The target is an HTH tetR-type domain-containing protein from Actinomycetes.

Target sequence: MARPRKFDETQALAAAMETFWRRGYEATSTRDLSDSTGLGQSSLYNAFGDKRELYLRALRHYYETHTAEQTAFLARPGPVKDRLRELMVRALDADLSDPDASGCFSINASVEIARSDDDVREEVRRHFTTVEQALAETIARGQRSGEISPEHSAGTLARQVLSTYYGLRVLARVHKDRNALLGVVESAVSAL

Starting binder sequence: MSFYSHISADRVARMSDEQLENFRGLFDDPDHYERVYAAAKAEQSASPGDKRRLLDALARALRS

Computed backbone of the complex, before any changes:
Amino acid sequence: MARPRKFDETQALAAAMETFWRRGYEATSTRDLSDSTGLGQSSLYNAFGDKRELYLRALRHYYETHTAEQTAFLARPGPVKDRLRELMVRALDADLSDPDASGCFSINASVEIARSDDDVREEVRRHFTTVEQALAETIARGQRSGEISPEHSAGTLARQVLSTYYGLRVLARVHKDRNALLGVVESAVSAL
Amino acid sequence: MSFYSHISADRVARMSDEQLENFRGLFDDPDHYERVYAAAKAEQSASPGDKRRLLDALARALRS
């Protein structure tokens, strides 16, 4: 028999993650979390601890789902420049389709509270480092195949691409001109 | 942000027509997008009593 509490916890965690992602840490009340998860406040505390602990759990859930999907996509074989372009274009279209303009939860957390919370800062650093490493591995693959110039190290190029990619995630929250943002993607890919 | 496999049905249900058009770009299979689009429009036009059932149908369409 499946463990109902464990299944309920995963569903509740995903709902909490969506709420924090949409509203931010400070603006999310315990009542908001109760409403979105379907759990009373006592049940939330018993399952997850306080709001801060639930936020950390939500960030880890985002890593295991959303961040992991990005790295899995980058690891697929095929032309590397097409892979990098598609990562950024898919993220742009996801951001532009989002009715809440929520952007990237990891970036939002880094701006909102990572400065004042060591555990959140370390979690966000893990998210960023994981994507940076996946980019470096993907770029290195393109350098080995001759698709990308070996003039600069894969690590340096990965940081450059990451900065552009995350900048696009921020810009797309407020700048809705898809063609202008696609121009940034193409410029970044062409420079490799 | 990740790819559509983790986007919630609730977010999709709240998309405007323009947002749904941008969402198309996340699908490798155009027939899959069309099933999701139809489910989203059905939920958006549903009476309050049917919303939960149609939201569940949208969630299933997203996973198909």

Every structure and every effect on binding described here is predicted by computation rather than measured.

## Variant 1

What does Ser2Ile + Asn22Val + Gly25His do to the starting binder? Ser2, in the N-terminal loop, hydrogen-bonds to the target's His66. In helix 2, Asn22 rests against the target's Leu96 and Ser97, while Gly25 only grazes its Arg90 and Asp93.

The combination is predicted to be highly advantageous and becomes the reference. Ile2 nestles among the target's Glu69, Gln70, Phe73 and Arg90. Val22 adds contact with the target's Asp93, as does His25, which also hydrogen-bonds to its Arg178. Extra buried surface probably helps, though no change can be credited alone.

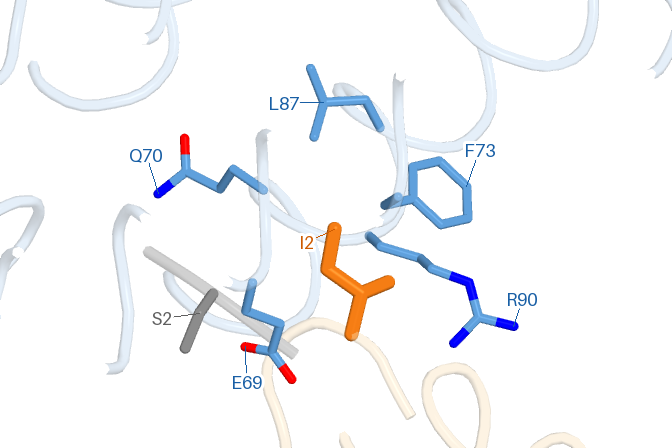
Ser2Ile, with the old binder laid onto the new pose, shows the old side chain in gray, the new in orange, and the target's Glu69, Gln70, Phe73, Leu87 and Arg90 in blue. Throughout, dashed lines are the polar contacts of just the one model drawn; some don't hold up in repeat predictions, and the text doesn't count them.

## Variant 2

How does Met1Arg + Asp10Glu fare? Met1 brushes the target's Glu69 and Arg90, and Asp10, in helix 1, has no lasting partner.

This pair is predicted to be harmless but no improvement, so the reference stays. Arg1 only skims the target's Glu69 and Arg76, and Glu10 remains unengaged, as suits peripheral positions.

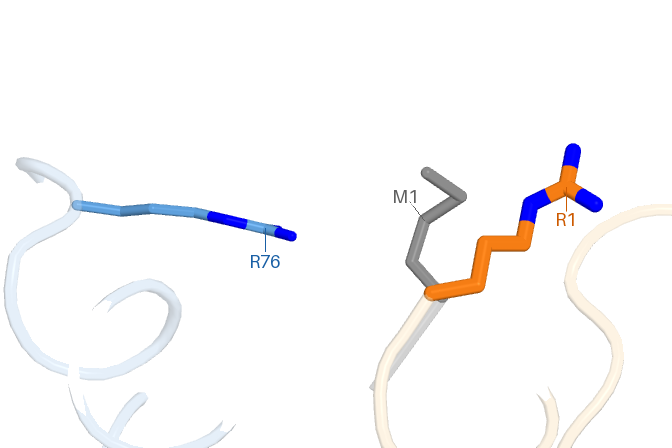
Met1Arg is shown with the target's Arg76.

## Variant 3

What follows from Ile2Tyr + Leu26Pro? Ile2 occupies the patch around the target's Phe73. Leu26, in helix 2, lies against the target's Arg90, Asp93 and Ala94, with a backbone hydrogen bond to Arg90.

A much weaker binder is expected. The pose shifts, Tyr2 hardly reaches the target's Arg90, and Pro26 makes no stable contact. Tyrosine may fit poorly where isoleucine sat, and proline may distort the helix.

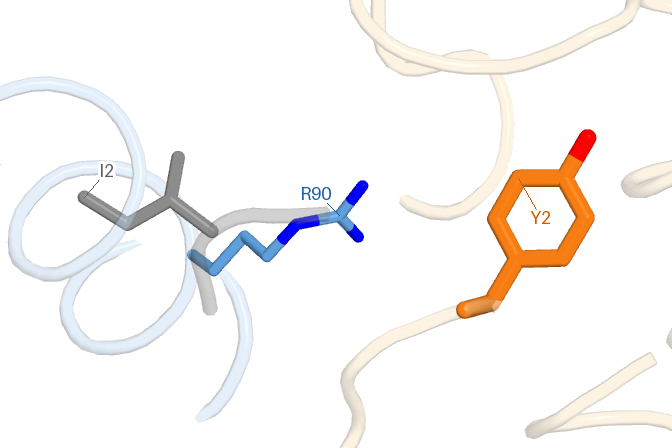
Ile2Tyr is shown with the target's Arg90, the old binder laid onto the new pose.

## Variant 4

What is the effect of Met1Arg + Ser8Thr? Met1 lightly touches the target's Glu69 and Arg90, while the loop residue Ser8 leans on its Glu18.

The pair is predicted to be helpful, and this variant becomes the reference. Arg1 stays marginal and Thr8 has no steady contact, though the binder's His6 gains a hydrogen bond to the target's Glu69. The contacts do not clearly explain the gain.

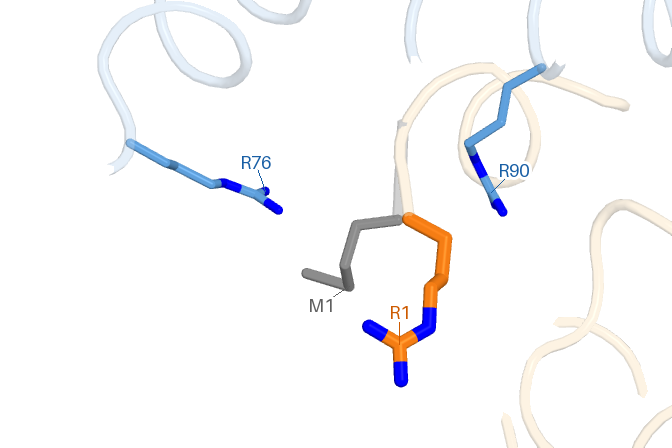
Met1Arg appears beside the target's Arg76 and Arg90.

## Variant 5

How does the binder respond to Phe3Glu + Leu26His? Phe3, in the N-terminal loop, sits among the target's Gln70, Leu87, Arg90, Ala91 and Ala94, its backbone hydrogen-bonded to Glu69. Leu26 covers the target's Arg90, Asp93 and Ala94.

These changes are predicted to be very damaging. Glu3 makes only glancing contact, whereas His26 keeps leucine's neighbours and hydrogen-bonds to the backbone of the target's Ala94. The likelier cause is exchanging a ring for a charge at a largely nonpolar site.

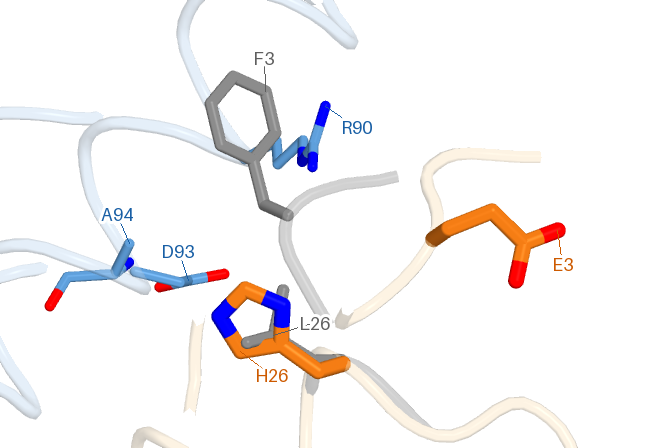
Phe3Glu + Leu26His is shown with the target's Arg90, Asp93 and Ala94, the old binder laid onto the new pose.

## Variant 6

What happens with Gln19His + Val22Ile + His25Gly, all in helix 2? On the target, Gln19 meets Ser97 and Pro99, Val22 meets Asp93, Leu96 and Ser97, and His25 meets Asp93 and Arg178.

The variant is expected to bind far more weakly. His19 and Ile22 retain their partners, but Gly25 loses contact. Removing that side chain, and placing flexible glycine in a helix, may account for the decline.

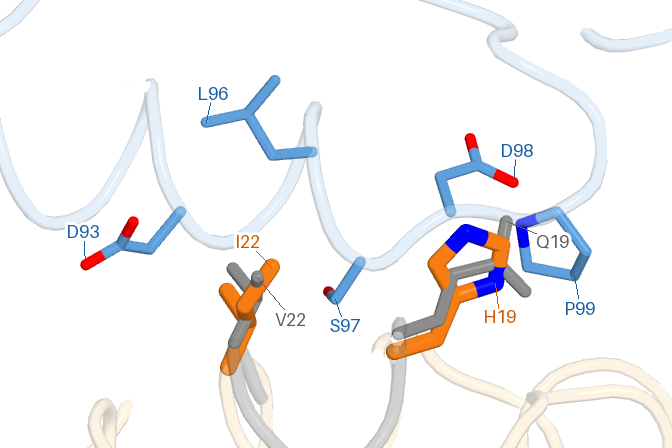
Val22Ile and Gln19His are drawn with the target's Asp93, Leu96, Ser97, Asp98 and Pro99.

## Variant 7

What does Arg1Asp + Ile2Phe + Gln19Val bring? Arg1 grazes the target's Glu69 and Arg90. Ile2 fills the patch by the target's Phe73, with a backbone hydrogen bond to Arg90, and Gln19 touches its Ser97 and Pro99.

Together they are predicted to be severely harmful. No reliable pose emerges, so new contacts cannot be read. As with tyrosine, a ring at position 2 may be too bulky.

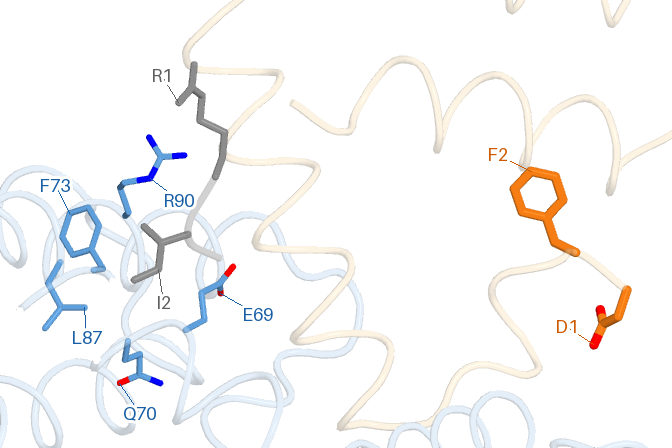
Ile2Phe and Arg1Asp are shown with the target's Glu69, Gln70, Phe73, Leu87 and Arg90, the variant laid onto the earlier pose.

## Variant 8

How does Arg11His + Val22Gln + Phe23Thr compare? Arg11, in helix 1, forms salt bridges with the target's Glu18 and Asp98 and touches Pro99. Val22 rests on the target's Asp93, Leu96 and Ser97, and neighbouring Phe23 just reaches Ser97.

A far weaker binder is expected, with a shifted pose. His11 keeps the target's Pro99 and hydrogen-bonds to Asp100, but the salt bridges vanish. Gln22 holds only the target's Leu96, and Thr23 stays marginal. Shorter, mostly neutral histidine probably serves this acidic region poorly.

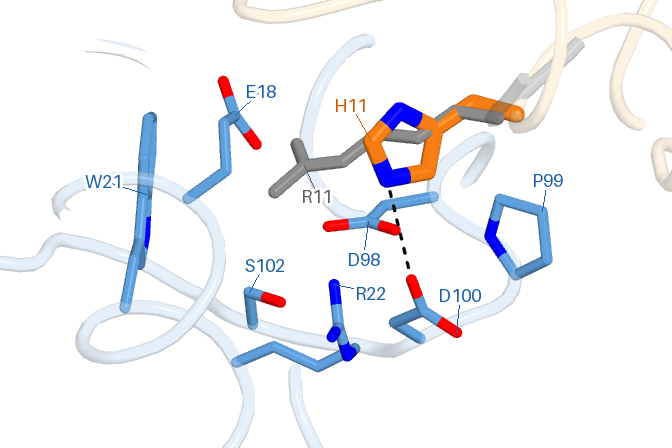
Arg11His is shown with target residues including Glu18, Asp98, Pro99 and Asp100.

## Variant 9

What comes of Ile2Met + Met15Phe? Ile2 lies in the patch by the target's Phe73, and Met15, in the loop between helices 1 and 2, touches the target's Ser97.

Both replacements are hydrophobic, yet the pair is predicted to be very damaging, and the binder cannot be placed with confidence. Shape may matter, since methionine lacks isoleucine's branching and phenylalanine is bulkier than methionine.

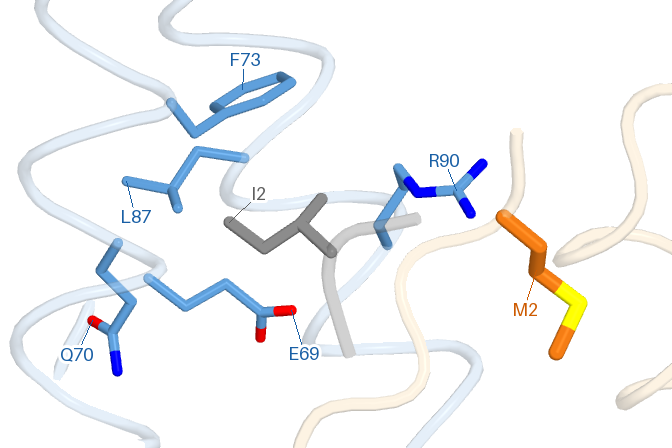
Ile2Met is shown with the target's Glu69, Gln70, Phe73, Leu87 and Arg90, the variant laid onto the earlier pose.

## Variant 10

What does Ile2Arg + Arg14His do? Ile2 contacts the target's Glu69, Gln70, Phe73 and Arg90. Arg14, in helix 1, rests on the target's Pro99 and forms a salt bridge with Asp100, though it also lies near the target's like-charged Arg22.

This variant is expected to be a weaker binder. Arg2 merely brushes the target's Glu69, and His14 keeps only Pro99. The binder's Phe3 picks up the target's Phe73, apparently too little to offset the lost packing and salt bridge.

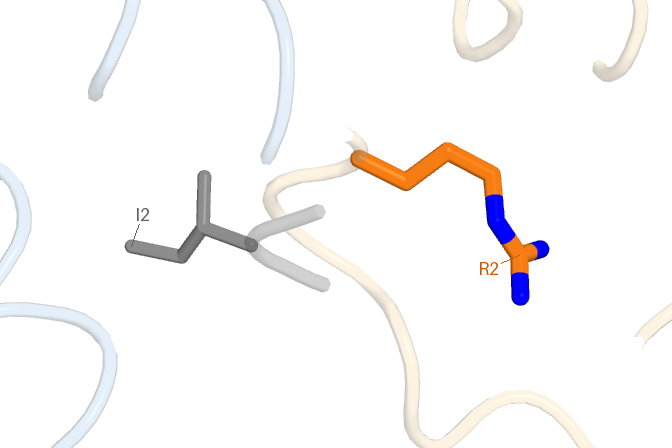
Ile2Arg is shown with the old binder laid onto the new pose and no target residue near enough to draw.

## Variant 11

Where does Phe3Met + Arg11Leu lead? Phe3 sits against the target's Leu87, Ala91 and their neighbours, while Arg11 pairs with its Glu18 and Asp98.

The changes are predicted to be strongly harmful and leave no trustworthy pose. Methionine may not fill the ring's space, and leucine cannot form salt bridges, so either could be responsible.

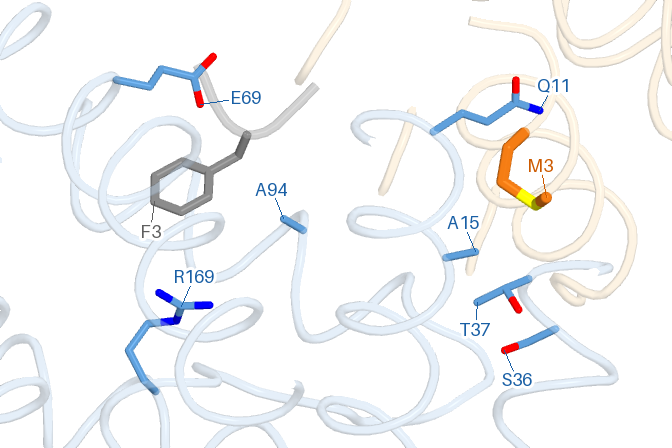
Phe3Met is shown with target residues including Glu69, Ala94 and Arg169, the variant laid onto the earlier pose.

## Variant 12

How does Asp10Glu + Arg52Lys turn out? Asp10 only skims the target's Arg22, and Arg52, in helix 4, has no steady contact with the target.

The pair is predicted to be advantageous and is carried forward in the new reference. Both changes preserve charge and neither new residue engages the target, so contacts leave the gain unexplained.

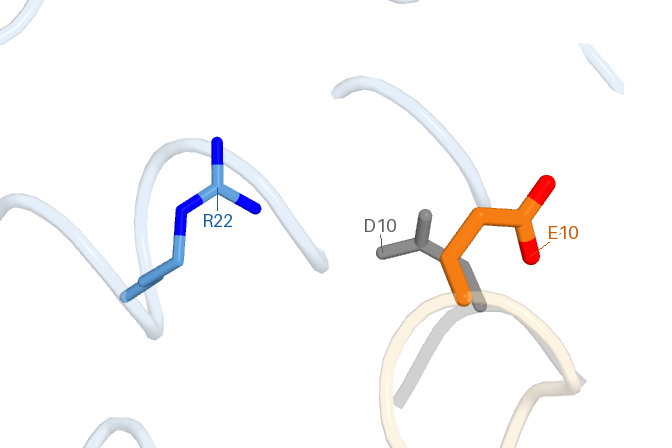
Asp10Glu is drawn with the target's Arg22.

## Variant 13

What results from His25Arg + Leu26Gln? His25 lies against the target's Asp93 and Arg178, and Leu26 against its Arg90, Asp93 and Ala94.

The prediction is for a much weaker binder. Arg25 keeps the same neighbours but brings positive charge close to the target's Arg178. Gln26 hydrogen-bonds to the backbone of the target's Arg90 but loses leucine's packing. Repulsion and lost nonpolar contact may both contribute.

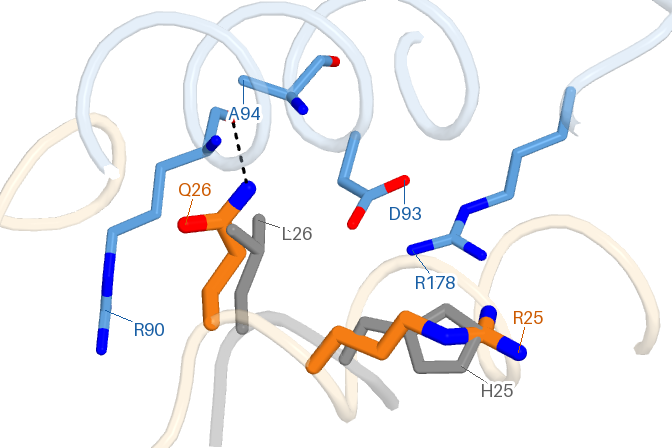
Leu26Gln and His25Arg are shown with the target's Arg90, Asp93, Ala94 and Arg178.

## Variant 14

What about Met15Phe + His25Arg? Met15 touches the target's Ser97, and His25 its Asp93 and Arg178.

This pairing is predicted to be highly damaging, with no dependable pose. Repulsion from the target's Arg178 is again plausible, but each change has also appeared in another much weaker prediction, and neither is isolated.

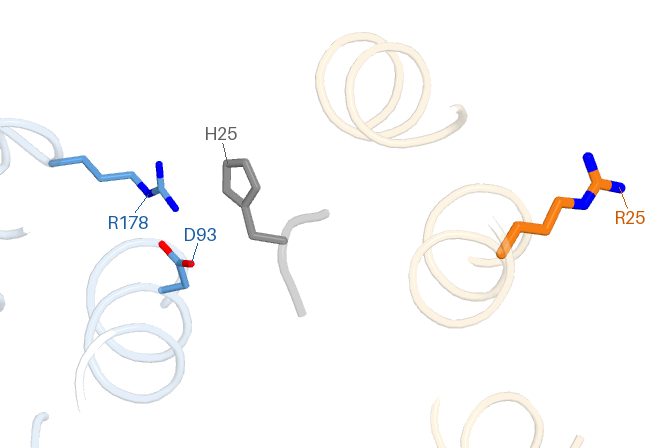
His25Arg is shown with the target's Asp93 and Arg178, the variant laid onto the earlier pose.

## Variant 15

What is the effect of Phe3Tyr + Tyr4Phe? Phe3 occupies the site lined by the target's Gln70, Leu87, Arg90, Ala91 and Ala94, while Tyr4, next along the loop, grazes Arg90.

The swap is predicted to be tolerated, without benefit, and the reference stays. Tyr3 keeps most of the packing, giving up the target's Gln70 but hydrogen-bonding to its Tyr165. Phe4 remains peripheral. Preserving the ring at position 3 probably preserves the fit.

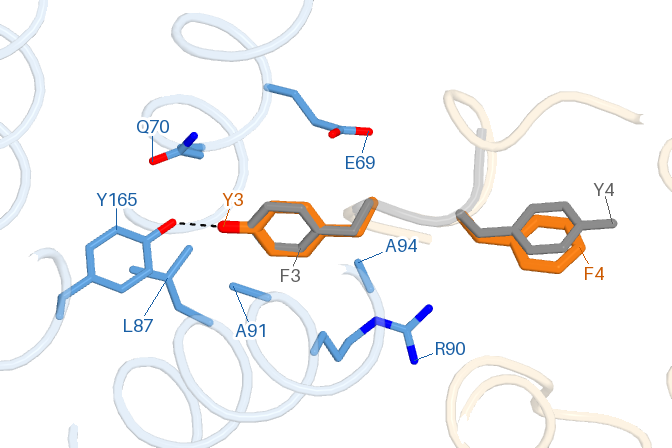
Phe3Tyr + Tyr4Phe is shown with target residues including Leu87, Arg90, Ala91, Ala94 and Tyr165.

## Variant 16

How does Arg14Met + His25Asn perform? Arg14 touches the target's Pro99 and pairs with its Asp100, while His25 spans its Asp93 and Arg178.

The variant is expected to be a far weaker binder. Met14 keeps the target's Pro99 but loses the salt bridge. Asn25 hydrogen-bonds to the target's Asp93 but no longer reaches Arg178. The added bond seemingly cannot repay these losses.

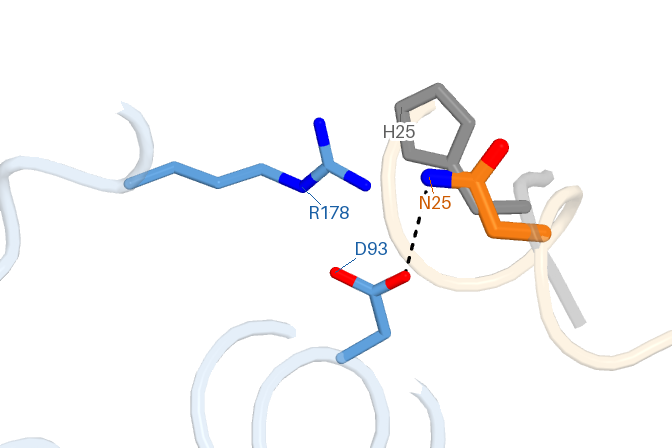
His25Asn appears with the target's Asp93 and Arg178.

## Variant 17

What follows from Phe3Asn + Arg11Ile + Leu26Gln? Phe3 and Leu26 both lie against the target's Arg90 and Ala94. Arg11 now hydrogen-bonds to the backbone of the target's Ala94, touches Pro99 and forms a salt bridge with Asp98.

The set is predicted to be very harmful, and no convincing pose is found. Polar amides replace nonpolar side chains while isoleucine removes a charge, probably mismatching each site.

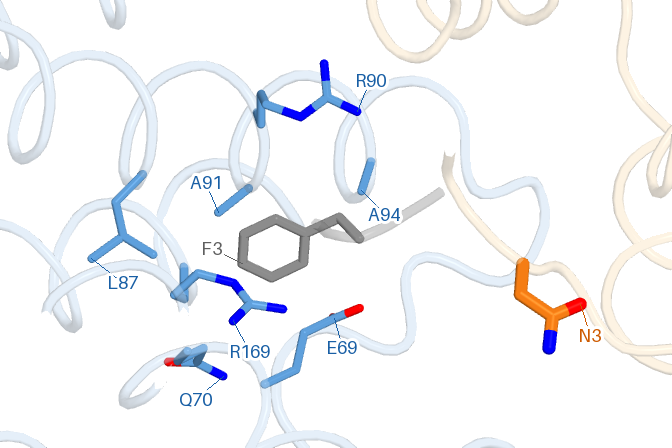
Phe3Asn is shown with target residues including Leu87, Arg90, Ala91 and Ala94, the variant laid onto the earlier pose.

## Variant 18

What happens with Ile2Glu + Arg14Pro? Ile2 sits among the target's Glu69, Gln70, Phe73 and Arg90, and Arg14 engages its Pro99 and Asp100.

A large loss of binding is predicted, and the pose is undetermined. Glutamate may be repelled by the target's Glu69, while proline cannot form the salt bridge and may disturb helix 1.

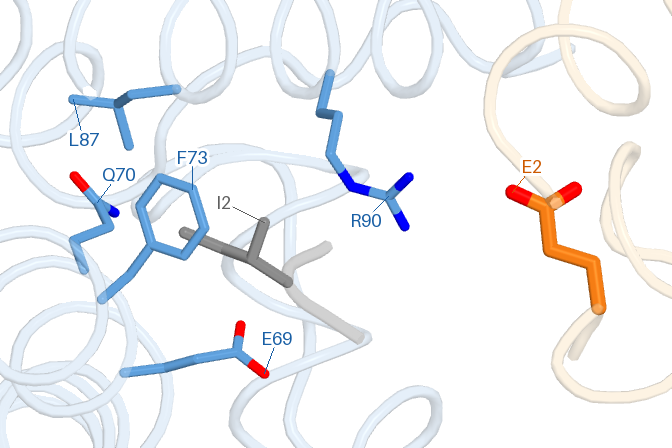
Ile2Glu is shown with the target's Glu69, Gln70, Phe73, Leu87 and Arg90, the variant laid onto the earlier pose.

## What the target wants

The best design is variant 12, carrying Met1Arg + Ser2Ile + Ser8Thr + Asp10Glu + Asn22Val + Gly25His + Arg52Lys. It has a confidently modelled interface and is expected to be a much stronger binder than the starting design.

Final binder sequence: RIFYSHITAERVARMSDEQLEVFRHLFDDPDHYERVYAAAKAEQSASPGDKKRLLDALARALRS

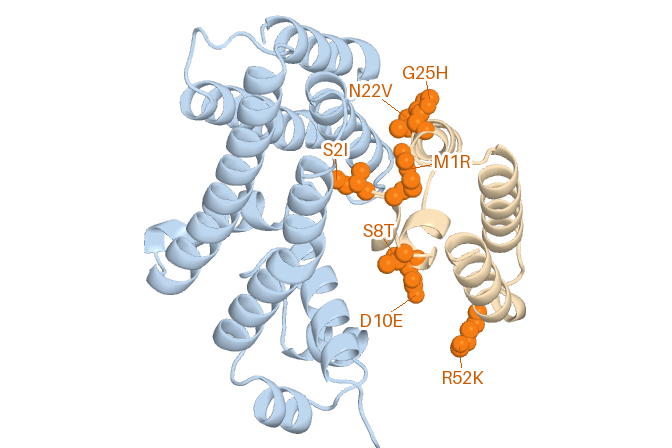
The final complex shows the target in pale blue, the binder in pale orange, and side chains that differ from the start as orange spheres.

Because changes always came in combination, preferences at single positions are inferences. In the binder's N-terminal loop, the predictions favor branched, nonpolar isoleucine at position 2, by the target's Phe73, and phenylalanine or tyrosine at position 3, by its Leu87, Ala91 and Ala94. The binder's Ser5 and His6 add hydrogen bonds to the target's Glu69.

In helix 1, they favor arginine at positions 11 and 14, facing the target's acidic Asp98 and Asp100. The binder's Met15 and Gln19 rest on the target's Ser97. Further along helix 2, they favor compact valine at 22 against the target's Leu96, histidine at 25 between its Asp93 and Arg178, and leucine at 26 over its Arg90 and Ala94.

The predictions disfavor rings, charges or methionine at binder position 2, non-aromatic residues at 3, loss of positive charge at 11 or 14, phenylalanine at 15, arginine or smaller residues at 25, and polar residues or proline at 26.